Q: How does a small helical protein grip a β-sheet surface made largely of greasy and aromatic side chains, with an acidic loop at its edge? The target is a porin family protein from Flavobacteriales, and the binder is a 64-residue minibinder.

Target sequence: MKKLLLLIFTIIASSQVKAQFVKEKSINVSVGLGLSAPTDEFDVIGSGFYLQGEYVVDLKSWIDIRPYAGLILTKAEENKDQQGQANYRSTSNAFLIGGKARIKAPIPWISPYIETGIGASIGSFETVTPYTNIDKSGLILHIPFSLGLELGPKHNFDIAFTYYFHPSAKQFAGAAAFGISFPL

Starting binder: MKKLIIRYLRPQLKPQARFLKMFFRKVGKKSGKPLTPDEEEKLDEELEELAEIYLDIFLGVIEA

The two are predicted to dock like this:
Amino acid sequence: MKKLLLLIFTIIASSQVKAQFVKEKSINVSVGLGLSAPTDEFDVIGSGFYLQGEYVVDLKSWIDIRPYAGLILTKAEENKDQQGQANYRSTSNAFLIGGKARIKAPIPWISPYIETGIGASIGSFETVTPYTNIDKSGLILHIPFSLGLELGPKHNFDIAFTYYFHPSAKQFAGAAAFGISFPL
Amino acid sequence: MKKLIIRYLRPQLKPQARFLKMFFRKVGKKSGKPLTPDEEEKLDEELEELAEIYLDIFLGVIEA
Repeated sequence: MKKLLLLIFTIIASSQVKAQFVKEKSINVSVGLGLSAPTDEFDVIGSGFYLQGEYVVDLKSWIDIRPYAGLILTKAEENKDQQGQANYRSTSNAFLIGGKARIKAPIPWISPYIETGIGASIGSFETVTPYTNIDKSGLILHIPFSLGLELGPKHNFDIAFTYYFHPSAKQFAGAAAFGISFPL
Repeated sequence: MKKLIIRYLRPQLKPQARFLKMFFRKVGKKSGKPLTPDEEEKLDEELEELAEIYLDIFLGVIEA
């Protein structure tokens, strides 16, 4: 326990030292409902938990760059008694890392945005349908895409619907999430 | 440059609309009111409309 708390404190302290020199940067923390679904459109989903941290570098009022790290954990939604005996499922349990660009309309109080980028997932993925049978672990490529809204007079709250396309796992993993940004 | 950006963004909106649909279907299942096939088709239409609204907003941003 103390070693984990010390690690967390060290990470936080390191972030504070960097923040002393840059005023155009911020940190975003998001939590939400994790979701996973096969790309072949078979009707199964996994659901669970999503967490993300972003380092935000403002370039202009309408575009920023967002290195990110996050976590997605989903479990198969099982209702076996209603659909027979097949064990079709879509699950993701992975650490997410990458970079995004956010393009936004800088409208007071409500700023709609889109994001896209590239990254990698480290973890495990199951995609089992009548058409797909994948059980993959390790490091795989993902492509994120988000639609969202920045909210409030300082645009420091946001809601987003994000997916991470995983071509090698034939799966979309993603989330509906709420985030808070803190200036550095 | 404006038409090129739209050509890249528009195909991304179909998977996003599907993902939003899955979220709303999950909420409906939890409330005990699963969607009928007609309601799902209407939801598909509404989500595609939302995506077109987002594209229109971002056309205005790019033009500014």

A: It has to cover nonpolar surface while finding partners for any polar groups it buries. The starting design has no reliably predicted position on the target. All structures and binding outcomes here are computed, with no experiment behind them.

Q: For the first trial, I'm thinking about P15F with Q16M in the binder's first helix. Worth it?

A: Probably, yes. A gain in binding is predicted, and both mutations are carried forward. The binder now settles into a defined position, with F15 against the target's Y163 and F172, and M16 across the target's F145, S146, L147, F161, T162 and Y163. Nonpolar side chains plausibly suit this patch, and removing proline may steady the helix. This trial alone cannot divide the credit.

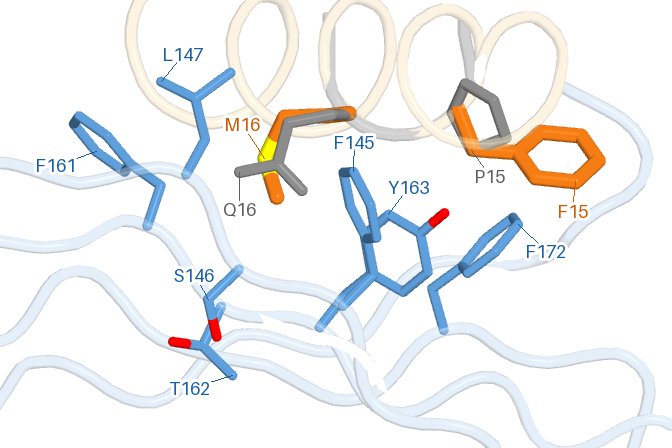
P15F and Q16M, with old side chains gray, new ones orange, and target residues, including F145, F161, Y163 and F172, blue. Dashes in these pictures mark polar contacts in a single prediction; some don't hold up in repeat predictions, and the text doesn't count them.

Q: Can I order F15L on that design without worrying about losing binding?

A: Yes, predicted binding holds about steady. Leucine meets the target's Y163 and F172 just as phenylalanine does, so an aromatic ring seems unnecessary for that contact. With no clear gain, the best design so far keeps F15.

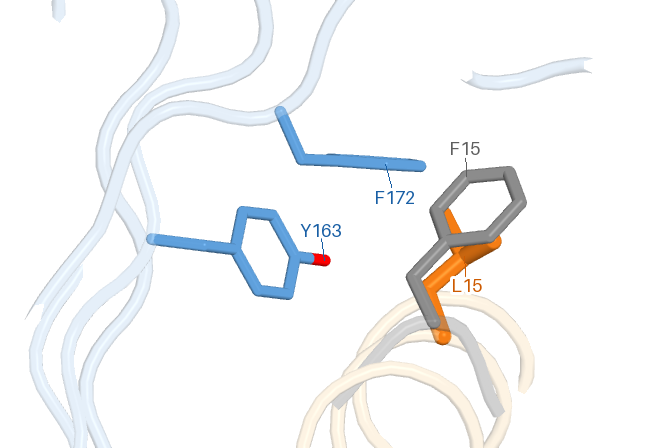
F15L beside the target's Y163 and F172.

Q: Does the R18G variant lose affinity for the target?

A: No, modelled affinity is about the same. In the first helix, R18 forms a salt bridge with the target's E41 and a hydrogen bond to the backbone of its T39. Glycine makes no lasting contact. Those loop interactions may earn little because water competes for the same groups. R18 stays.

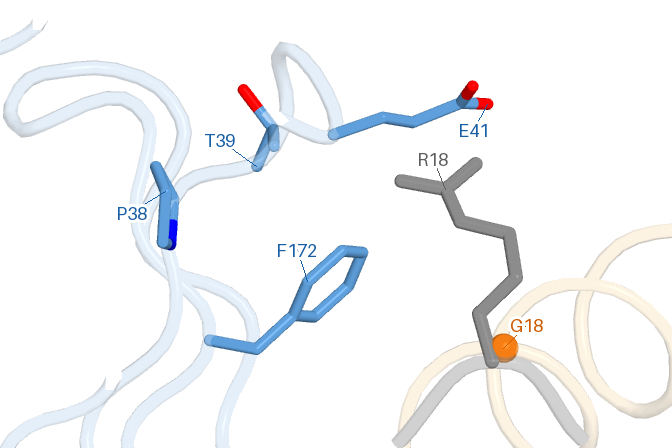
R18G near the target's P38, T39, E41 and F172.

Q: Is F15P worth trying, with M16 left in place?

A: Probably not; binding is predicted to fall. The contacts with the target's Y163 and F172 go, and the binder's placement becomes uncertain again. M16 is therefore not enough alone, and replacing proline matters to the first trial's gain. Proline lacks a backbone NH and probably distorts this stretch of helix. F15 is retained.

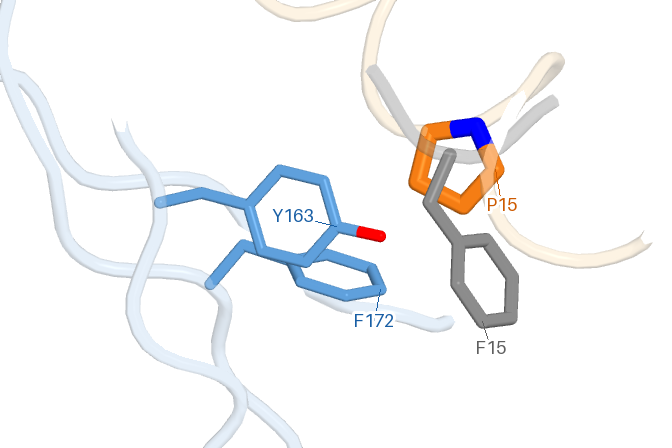
F15P with the target's Y163 and F172.

Q: Can I order Y8F without giving up binding?

A: Yes, binding is expected to stay much the same. Near the start of the first helix, Y8 rests against the target's T116 and hydrogen-bonds to it. Phenylalanine keeps only the packing, which suggests the hydroxyl adds little. The mutation is not adopted.

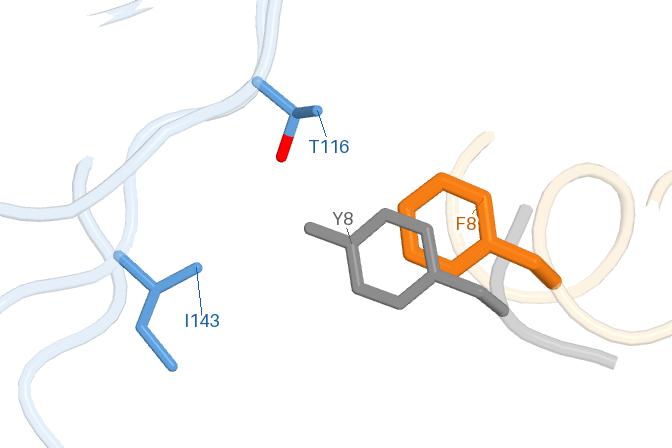
Y8F near the target's T116 and I143.

Q: Does Y54W, in the second helix, cost affinity?

A: No, predicted affinity is roughly preserved. Y54 lies against the target's P112, Y113, I114 and L147 and hydrogen-bonds to the backbone of its G148. Tryptophan loses that bond and the Y113 contact but reaches the target's L149, while the binder's F19 picks up the target's A175. New packing may offset the lost bond. Y54 stays.

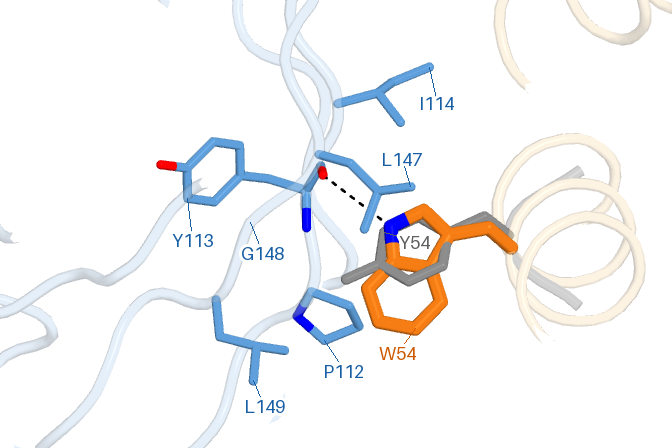
Y54W among the target's P112, Y113, I114, L147, G148 and L149.

Q: I'm considering V61I, near the end of that helix. Worth it?

A: Not for binding; little change is expected. Valine touches the target's W62, K104 and A105, and isoleucine keeps W62 and A105. Elsewhere, the binder's K26 gains a hydrogen bond to the target's S47. The extra carbon brings no evident benefit, so V61 remains.

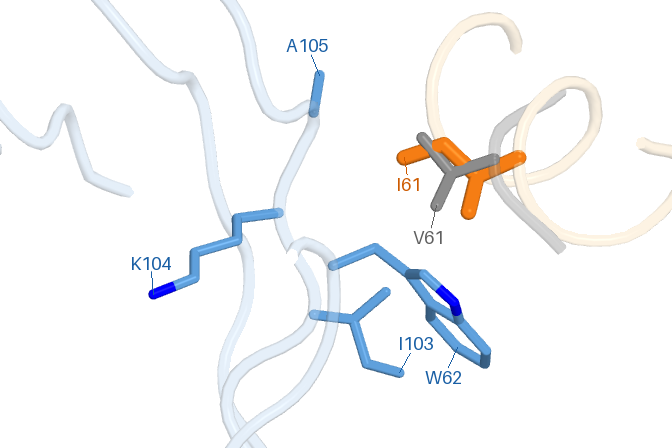
V61I near the target's W62, I103, K104 and A105.

Q: Can I order L20Q, in the first helix, without weakening binding?

A: Yes, predicted binding improves, and Q20 joins the best design so far. Glutamine lies against the target's F161, as leucine does. The differences are nearby: the binder's F19 gains the target's A173 and A175, its F24 gains the target's F161, and its R18 loses the salt bridge to the target's E41. The helix may be seating better on the sheet, though the contacts don't show why glutamine would cause that.

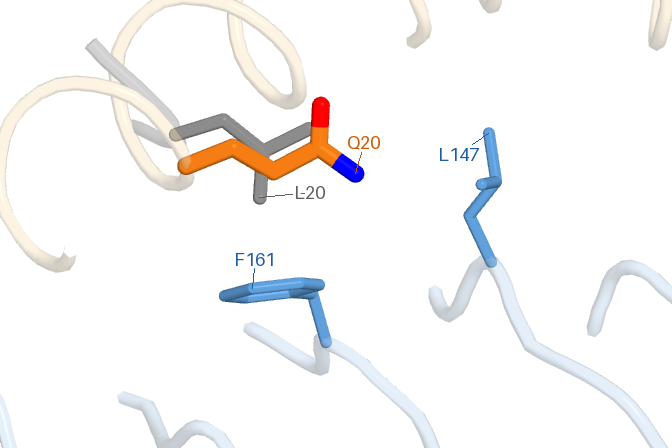
L20Q beside the target's L147 and F161.

Q: Does the F15H variant lose affinity?

A: No, it is predicted to gain affinity, and H15 is carried forward. Histidine meets the same target residues, Y163 and F172, while the binder's L50 loses touch with the target's L147. These contacts don't explain the gain. Since phenylalanine, leucine and histidine all work here, the position seems to need a helix-compatible side chain that reaches those rings, and it need not be greasy.

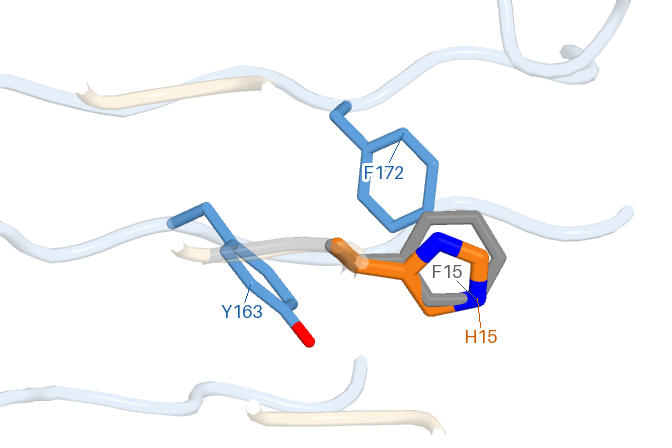
F15H by the target's Y163 and F172, with the old binder laid onto the new pose.

Q: What about V61P? Is it worth making?

A: Not for binding; the prediction hardly moves. Proline gives up valine's contacts with the target's W62 and A105, while the binder's F58 gains the target's K104, P112 and Y113. That may compensate, and a proline so near the chain's end has little helix left to disrupt. V61 is kept.

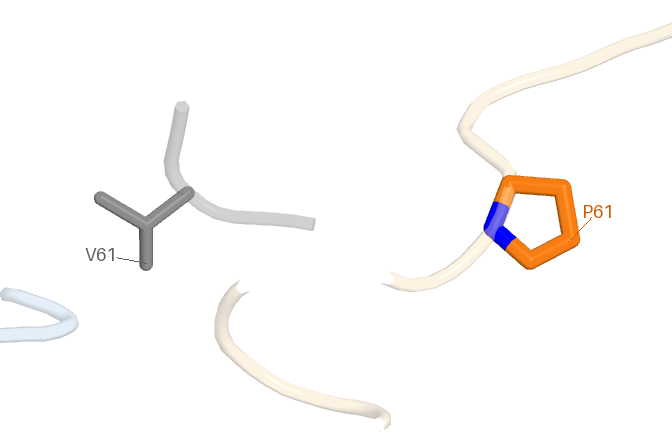
V61P, with the old binder laid onto the new pose and no target residue near enough to be drawn.

Q: Can I order R25Y without worrying about binding?

A: No, predicted binding drops. R25, in the first helix, forms a salt bridge with D43 in the target's acidic loop. Tyrosine has no positive charge and only grazes the target's I45. The lost pairing is the likely cause, so this arginine appears to matter more than R18. R25 stays.

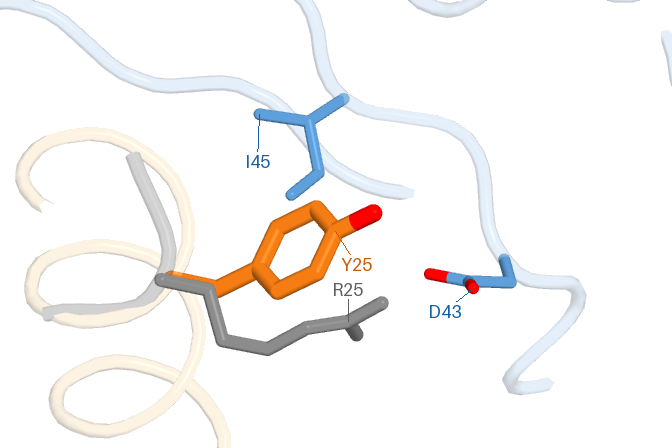
R25Y near the target's D43 and I45.

Q: Does F58I, in the second helix, give up affinity?

A: No, computed affinity rises, and I58 enters the best design so far. Both side chains sit against the target's I103 and I114, and elsewhere the binder's K26 loses its packing with the target's S47. A compact branched side chain may fit those isoleucines better than a ring, although the contacts alone don't account for the gain.

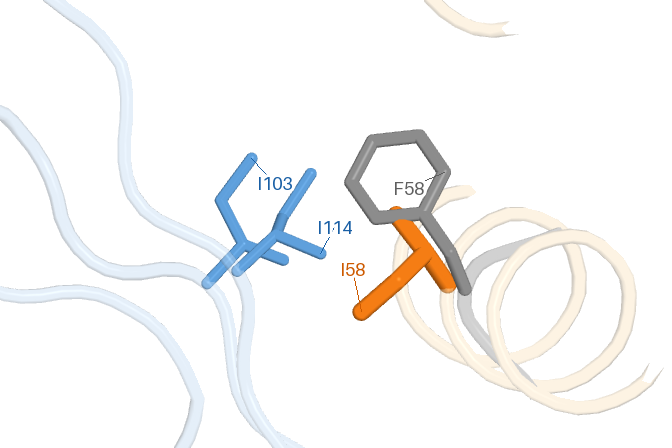
F58I against the target's I103 and I114.

Q: I'm thinking about Y8H together with F23L, both in the first helix. Worth it?

A: Probably not; weaker binding is predicted, and neither is kept. Histidine loses tyrosine's hydrogen bond and packing with the target's T116. F23 spans the target's L33, L35, F161 and A176, whereas leucine reaches only L35 and F161. The binder's F24 also leaves the target's F161, though its K26 regains packing with the target's S47. Either smaller side chain could leave a gap, and the trial cannot say which is responsible.

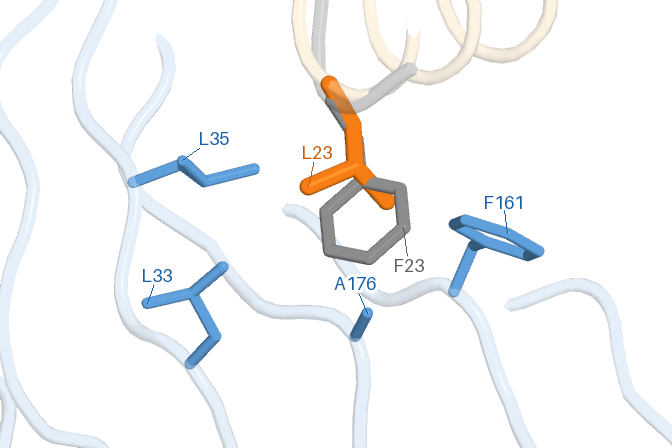
F23L among the target's L33, L35, F161 and A176.

Q: Can I order Y54F and keep the binding?

A: No, binding is expected to drop. Phenylalanine keeps the contacts with the target's P112, Y113 and L147 and touches its G148, but cannot hydrogen-bond to that backbone. New contacts from the binder's K26 and I58, to the target's S47 and Y113 respectively, don't make up for it. Tryptophan also loses the bond without a predicted penalty, so the hydroxyl seems to matter unless something like a larger ring compensates. Y54 stays.

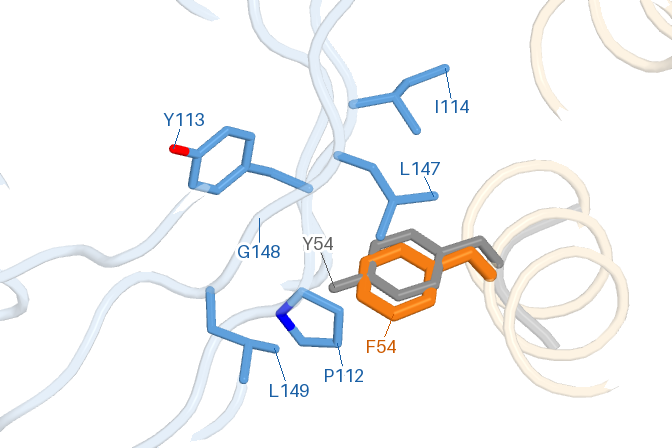
Y54F among the target's P112, Y113, I114, L147, G148 and L149.

Q: Does the K29Q variant lose affinity?

A: No, affinity is predicted to be largely unchanged. K29, in the first helix, only brushes the target's E77, and glutamine makes no persistent contact. The binder's F19 also loses the target's F172. So marginal a lysine probably contributes little, and the mutation is not taken up.

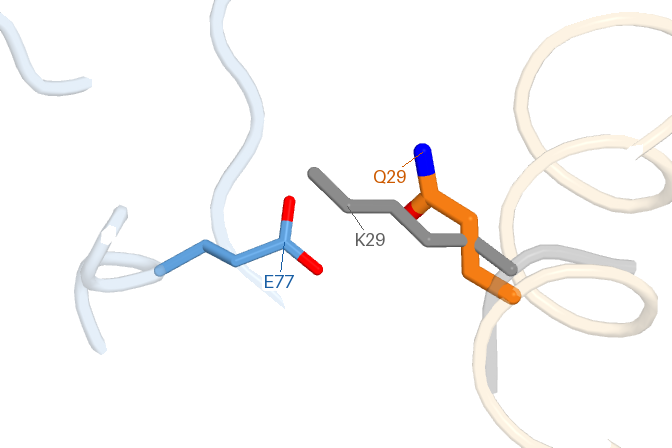
K29Q near the target's E77.

Q: Which design comes out best overall?

A: The one from the F58I trial, carrying P15H, Q16M, L20Q and F58I relative to the start. Its predicted binding is far better than the starting design's, and its interface is modelled with confidence.

Final binder: MKKLIIRYLRPQLKHMARFQKMFFRKVGKKSGKPLTPDEEEKLDEELEELAEIYLDIILGVIEA

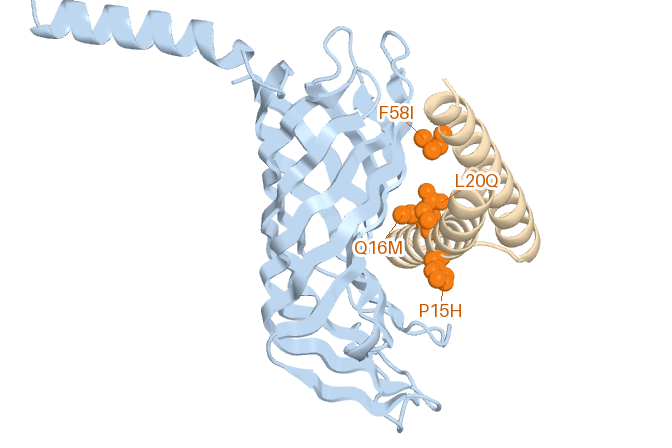
The final complex, with the target pale blue, the binder pale orange, and side chains that differ from the start as orange spheres.

Q: So what does this target want from a binder?

A: The predictions favor an unbroken first helix laying nonpolar side chains along the sheet. The binder's M16, F19 and F23 cover the target's surface around L35, F145, F161 and Y163, although none is varied alone. Binder position 15 does best with histidine against the target's Y163 and F172, and position 20 prefers glutamine to leucine. At the loop, the favored residue is R25, paired with the target's D43.

On the second helix, the predictions favor isoleucine at 58 against the target's I103 and I114. At 54 they favor tyrosine, bonded to the target's G148 backbone, or tryptophan. Binder positions 18, 29 and 61 tolerate the changes tried, as does 8 when given phenylalanine. The predictions argue against proline at 15, tyrosine at 25, phenylalanine at 54, and combining Y8H with F23L.